Student: The target is a YggL family protein from unclassified Roseateles: MKQNPPQARQRSRRQRKKLRIGEFQELAFDVHATLKAELDDAAQERFIDELLLQLILPRGLDFGGGASGGFVAKLGRGSATEADREAVAAWFRARSEVAAVTVSPLQDAWHDGTQYVLTPQA

The starting nanobody, numbered sequentially rather than by an antibody scheme, is: QVQLVESGGGPVEAGGSLRLSCAASGRIFLTAPMAWFRQAPGKEREFLSVLMGLTKVQSIADSVKGRFTMSRDPAKITVYLQMNGLKPEDTAVYYCAAIRRYIPGPYTEPSDYDDWGQGTQVTVSS

Co-folded model of the target and the binder:
Amino acid sequence: MKQNPPQARQRSRRQRKKLRIGEFQELAFDVHATLKAELDDAAQERFIDELLLQLILPRGLDFGGGASGGFVAKLGRGSATEADREAVAAWFRARSEVAAVTVSPLQDAWHDGTQYVLTPQA
Amino acid sequence: QVQLVESGGGPVEAGGSLRLSCAASGRIFLTAPMAWFRQAPGKEREFLSVLMGLTKVQSIADSVKGRFTMSRDPAKITVYLQMNGLKPEDTAVYYCAAIRRYIPGPYTEPSDYDDWGQGTQVTVSS
């Protein structure tokens, strides 16, 4: 459900920051990869380790998923960017395990679309 | 071999707190979406919360919003459920679950989850 405030009443800056709306909106995206073949457990673990060390952590990103893709967001507060979308697509495309890759447009991480509305905690 | 093992349940008085842990075997769980569900006697499993990555948490159950908090310790491949202000209606078996594949969500259905722990009993006395 949309969580933007009604036009007749403005939310405070503190409320907007807590709810991740307005100037505090956080954008994220999905990556989906088609693998050439199923990976055994060891191969999946190596793939995940390399994904984290080579792509996700150096860019200050967060990732939820596995070798066939997942949810990509900024680690902590803030938005993923178009450059992050391009980097993620390129990293997956370059993998020998990957036959094809797509990335979604940037979309609201908390309030929009068919994804769950995330609840800020902590 | 994939295992999820919940711990930290037990008896607690109303108003009290518990911290549940779910230890996961295997590094594929470092980035796996992980969730807590609960099942009270005679009821279906209820989705409580899912942690996407390190910091992105979703909670659906209004009755636990503000009282329950999920977190993850990637060094131990463990997720936690901090439960505060416990009420007798929170009495249930609490289950940890994980998704090891890409799905576009929503993540509220038990059928979305590939792996399940055996559960830990939480009993809240009045």
């Amino acid at each position: 459900m949309k969580q933007n405030p009604p036009q007749a009443r403005q939310r405070s800056r503190r409320q907007r920051k807590k709810l991740r709306i307005g100037e505090f909106q956080e954008l994220a995206f999905d990556v989906h990869a088609t693998l050439k073949a199923e990976l055994d457990d060891a191969a999946q673990e190596r793939f995940i380790d390399e994904l984290l060390l080579q792509l996700i952590l150096p860019r200050g990103l967060d990732f939820g998923g596995g070798a066939s893709g997942g949810f990509v967001a900024k680690l902590g507060r803030g938005s993923a960017t178009e450059a992050d979308r391009e980097a993620v697509a390129a990293w997956f495309r370059a993998r020998s395990e990957v036959a094809a890759v797509t990335v979604s447009p940037l979309q609201d991480a908390w309030h929009d679309g068919t994804q769950y509305v995330l609840t800020p905690q902590a | 071999q994939v295992q999820l093992v919940e711990s930290g349940g037990g008896p607690v008085e109303a108003g009290g707190s518990l911290r549940l842990s779910c230890a996961a075997s295997g590094r594929i769980f470092l980035t796996a979406p992980m969730a807590w569900f609960r099942q009270a006697p005679g009821k279906e499993r209820e989705f409580l919360s899912v942690l996407m990555g390190l910091t992105k948490v979703q909670s659906i159950a209004d009755s636990v919003k503000g009282r329950f908090t999920m977190s993850r310790d990637p060094a131990k491949i463990t997720v936690y459920l901090q439960m505060n202000g416990l009420k007798p209606e929170d009495t249930a078996v609490y289950y940890c679950a994980a998704i090891r594949r890409y799905i576009p969500g929503p993540y509220t259905e038990p059928s979305d989850y590939d792996d399940w722990g055996q559960g830990t009993q939480v009993t809240v006395s009045s």

Where does it sit?

Tutor: Its CDR1 meets the target's helix around Glu45 and Leu52, and the strand from Asp62 to Gly65. CDR2 covers target Asp62 and Phe71, while CDR3 reaches His32 and the loop around Ser68. These structures and all the outcomes are predictions, with no measurements behind them.

Student: Call the best design so far the template. Would swapping it for Y102R+P104L improve predicted binding?

Tutor: No, a large setback. In CDR3, Tyr102 lies against target His32, Gly69 and Gly70, and its backbone hydrogen-bonds to Ser68. Arg102 holds no steady contact, Leu104 only grazes target Leu118, and the pose shifts. Losing the ring may be the cause, but the mutations aren't separated.

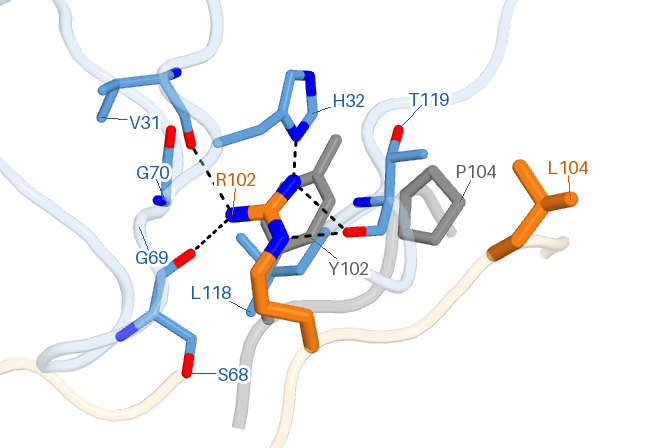
Y102R+P104L near target His32, Ser68 and Leu118, with old side chains gray, new ones orange and target residues blue. Here and below, any dashes link polar atoms that lie close in one sampled model; the description keeps to bonds found in a majority of the models.

Student: What's the computed verdict on T31D?

Tutor: Strongly unfavorable, with no reliable pose. Thr31 in CDR1 nestles against target Leu52 and Phe63, and hydrogen-bonds to the Gly65 backbone through both its hydroxyl and its own backbone. A carboxylate is probably costly to bury beside those hydrophobic residues.

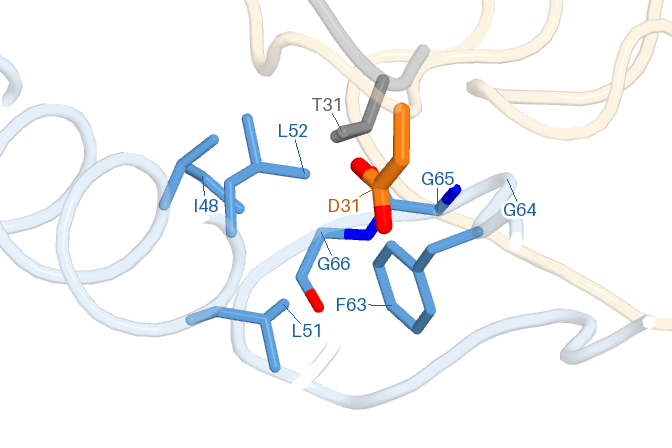
T31D laid onto the template's pose, near target Leu52, Phe63 and Gly65.

Student: True or false: I28T is predicted to outperform the template.

Tutor: True, and it becomes the template. In CDR1, Thr28 rests on target Gln44 and Glu45 just as Ile28 does, so the contacts don't explain the gain. A small polar residue may better suit this polar helix face.

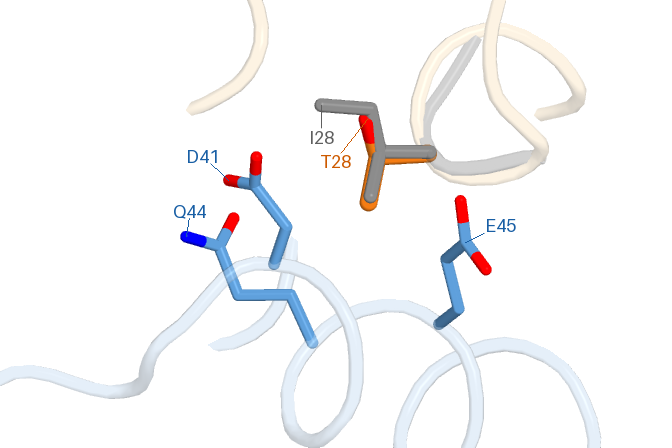
I28T beside target Asp41, Gln44 and Glu45.

Student: Would K56R be a predicted improvement?

Tutor: No, a lateral change. Lys56 in CDR2 forms a salt bridge with target Glu26 and hydrogen-bonds to the Lys74 and Gly76 backbones. Arg56 instead leans on target Phe71 and Trp110 in a shifted pose, perhaps trading polar bonds for comparable packing.

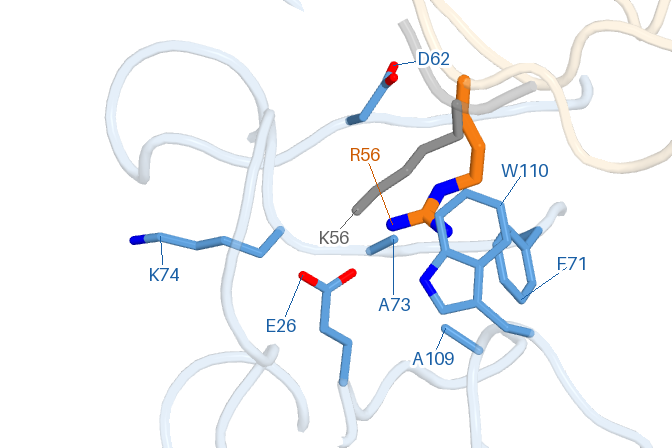
K56R among target Glu26, Phe71, Lys74 and Trp110.

Student: And the verdict on T31S?

Tutor: Indifferent: no real change in predicted binding. Ser31 keeps the contacts with target Leu52 and Phe63 and the hydrogen bonds to Gly65. Threonine's methyl seems dispensable while a small, neutral hydroxyl side chain remains.

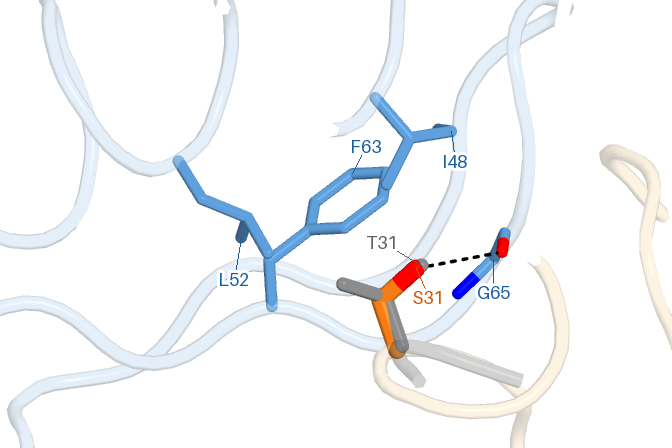
T31S beside target Leu52, Phe63 and Gly65.

Student: True or false: Q58Y+G105H should beat the template.

Tutor: True in the model, so both mutations carry forward. In CDR2, Gln58 only brushes target Phe71 and Tyr116, whereas Tyr58 settles against Ala109. In CDR3, Gly105 has no steady partner, while His105 lightly touches target Asp30 and Phe71. The rings may add useful surface, though neither can be credited alone.

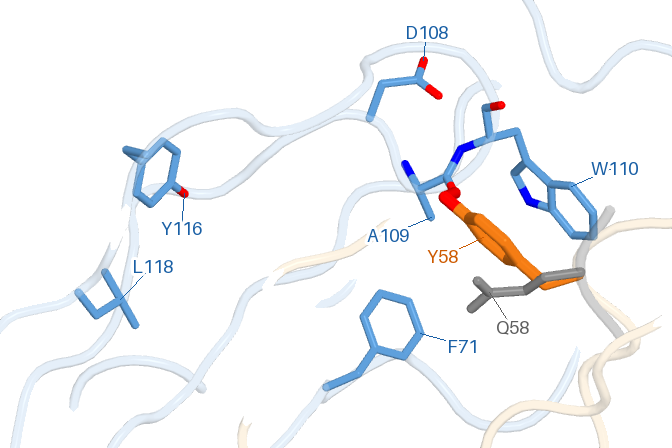
Q58Y near target Phe71, Ala109 and Tyr116.

Student: Would K56R improve on this template?

Tutor: No, the prediction is level again. This time Arg56 keeps the salt bridge to target Glu26 and the bond to Lys74, loses the one to Gly76, and lies against Phe71, Ala73 and Trp110. Either long, positive side chain seems acceptable, and lysine stays.

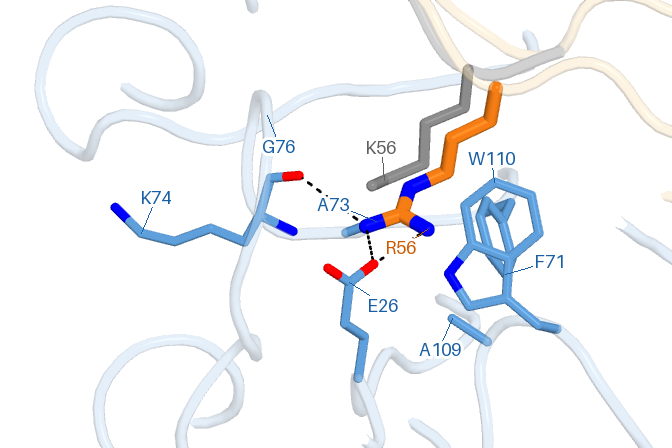
K56R with target Glu26, Phe71, Ala73, Lys74 and Trp110.

Student: What's the verdict on Y58R+H105P?

Tutor: Unfavorable: weaker predicted binding. Arg58 replaces the ring's packing on target Ala109 with a hydrogen bond to its backbone, and Pro105 grazes target Asp30 but not Phe71. Binder Arg27 also loses its backbone bond to target Glu45. This fits the idea that at least one ring helps.

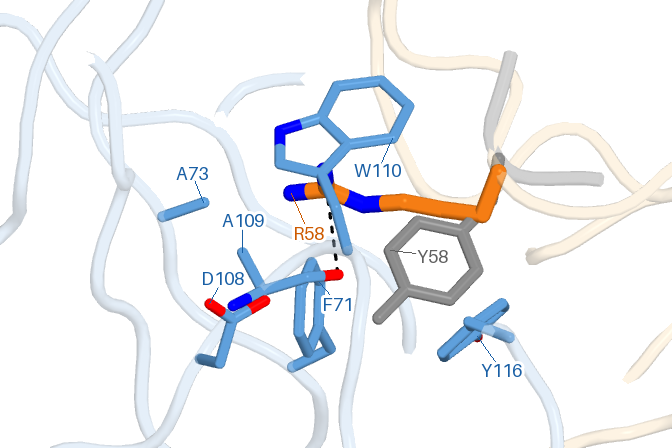
Y58R near target Phe71, Ala109 and Trp110.

Student: True or false: R101K would outperform the template.

Tutor: False, they are predicted to tie. Either side chain at this CDR3 position only skims target Gly65, Gly66, Ser68 and Gly69. With the charge kept and so little contact, there is probably little to change.

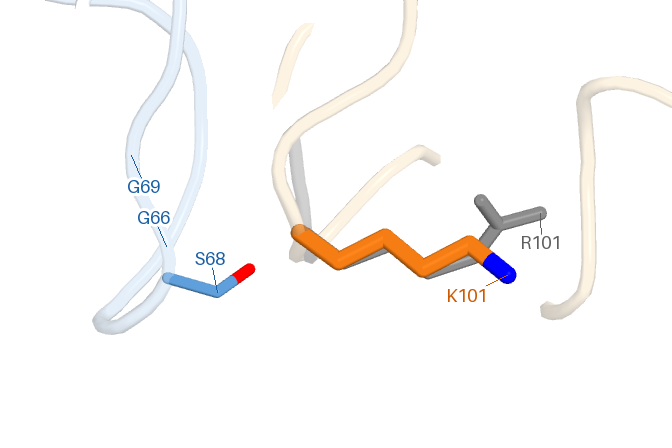
R101K beside target Gly66, Ser68 and Gly69.

Student: Would switching to Y102H help?

Tutor: No, a large predicted setback. Tyr102 here touches target Asp30, His32, Gly69 and Leu118, with its backbone bonded to Ser68. His102 touches His32, Gly69 and Gly70 but loses that bond, and the pose shifts. This single mutation suggests that a smaller, more polar ring cannot replace tyrosine.

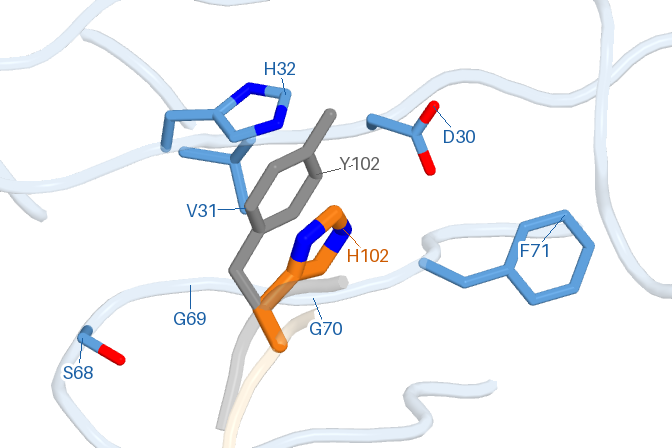
Y102H among target Asp30, His32, Ser68 and Gly69.

Student: What's the verdict on T28K+R100S?

Tutor: Unfavorable: binding is expected to weaken. Lys28 has only glancing contact with target Gln44 and Glu45, where Thr28 sits closely, and binder Arg27 loses its backbone bond to Glu45. In CDR3, Ser100 remains as peripheral as Arg100, near target Gly66. Looser helix contact is plausible, but either mutation could be responsible.

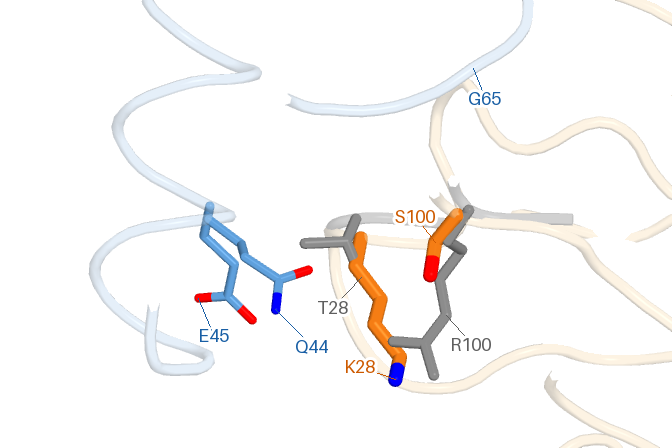
T28K+R100S with target Gln44, Glu45 and Gly65.

Student: True or false: T31E+K56L would outperform the template.

Tutor: False, it is predicted to do far worse, with no trustworthy pose. Glu31 brings a carboxylate to the position facing target Leu52 and Phe63, and Leu56 cannot form lysine's salt bridge to target Glu26. T31D makes the acid a suspect, but leucine's share is unknown.

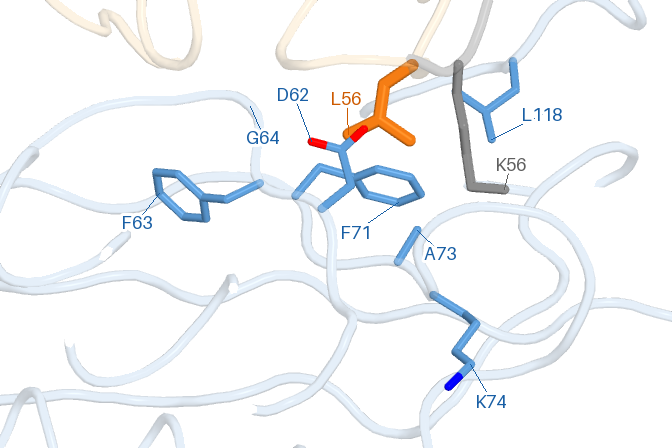
K56L near target Asp62, Phe71, Ala73 and Lys74.

Student: Would R100Q+R101Y be a step up?

Tutor: No, a predicted setback. Both arginines skim the target's glycine-rich loop, while Gln100 just reaches Gly66 and Tyr101 just reaches Ser68. The pose shifts: CDR2 gains backbone bonds to target Thr119 and Gln121, but CDR1 loses contacts with Glu45 and Leu52. The arginines may help orient the binder indirectly.

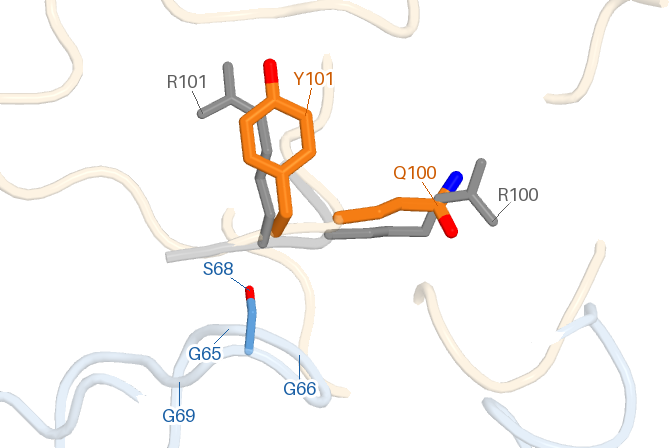
R100Q+R101Y beside target Gly65, Gly66, Ser68 and Gly69.

Student: What's the verdict on R27K+G53L?

Tutor: Favorable: stronger predicted binding, and both mutations join the template. In CDR1, Lys27 still touches target Glu45 but lacks arginine's backbone bond to it and salt bridge to Asp49. In CDR2, Leu53 fits against target Asp62, Phe63 and Phe71, where glycine makes only faint contact. Binder Leu54 and Lys56 gain backbone bonds to target Phe63 and Asp62, respectively. Leucine filling a gap is the likelier explanation, though it isn't tested alone.

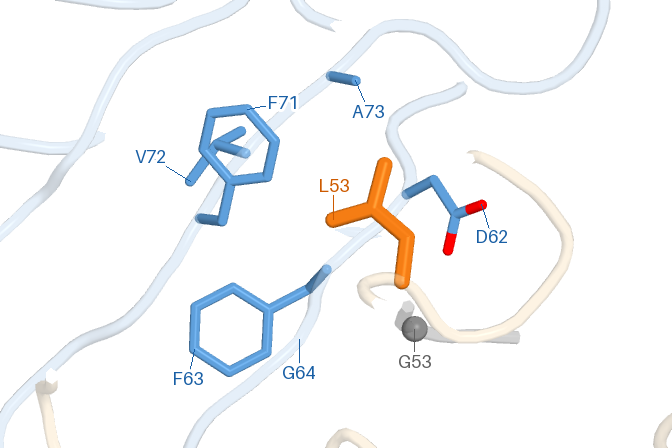
G53L beside target Asp62, Phe63 and Phe71.

Student: True or false: P33Y+M52Y would outperform the template.

Tutor: False, it is predicted to underperform. In CDR1, Tyr33 keeps proline's contacts with target Gly64 and Gly65 and adds packing and a hydrogen bond to Phe71. In CDR2, however, Tyr52 only brushes that phenylalanine, where Met52 fits closely. The new backbone bonds to target Phe63 and Asp62 disappear, as does binder Leu30's contact with target Leu52. Two bulky rings may crowd the site.

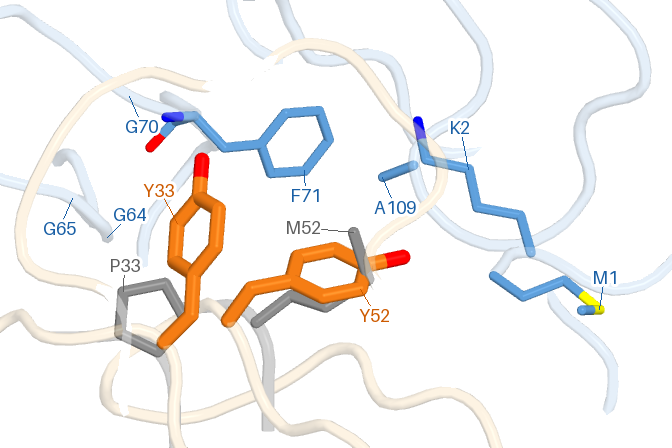
P33Y+M52Y near target Gly64, Gly65 and Phe71.

Student: Which design is best overall?

Tutor: The one carrying R27K+I28T+G53L+Q58Y+G105H, predicted to bind far better than the start, with a confidently modelled interface: QVQLVESGGGPVEAGGSLRLSCAASGKTFLTAPMAWFRQAPGKEREFLSVLMLLTKVYSIADSVKGRFTMSRDPAKITVYLQMNGLKPEDTAVYYCAAIRRYIPHPYTEPSDYDDWGQGTQVTVSS

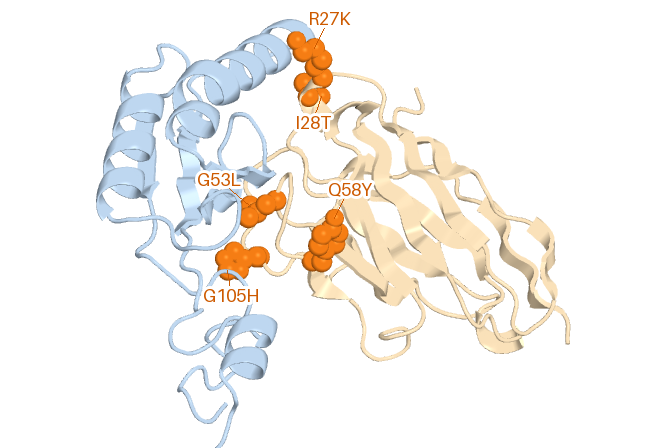
The final complex, with the target pale blue, the binder pale orange and side chains differing from the start as orange spheres.

Student: So what does this target want from a binder?

Tutor: In CDR1, the predictions favor threonine at 28 against target Gln44 and Glu45, and a small hydroxyl side chain at 31, beside target Leu52, Phe63 and Gly65. In CDR2, they favor hydrophobic Met52 and Leu53 against target Phe71, backbone hydrogen bonds from 54 through 56 to target Asp62 and Phe63, and a long positive residue at 56 near target Glu26. In CDR3, they favor tyrosine at 102 against target His32. Tyr58 and His105 help as a pair, though in the final pose only His105 has clear contacts, with target Phe71 and Gln107.

The predictions argue against an acid at 31, replacing Tyr102, removing both positive charges at 100 and 101, and placing tyrosines at 33 and 52 together.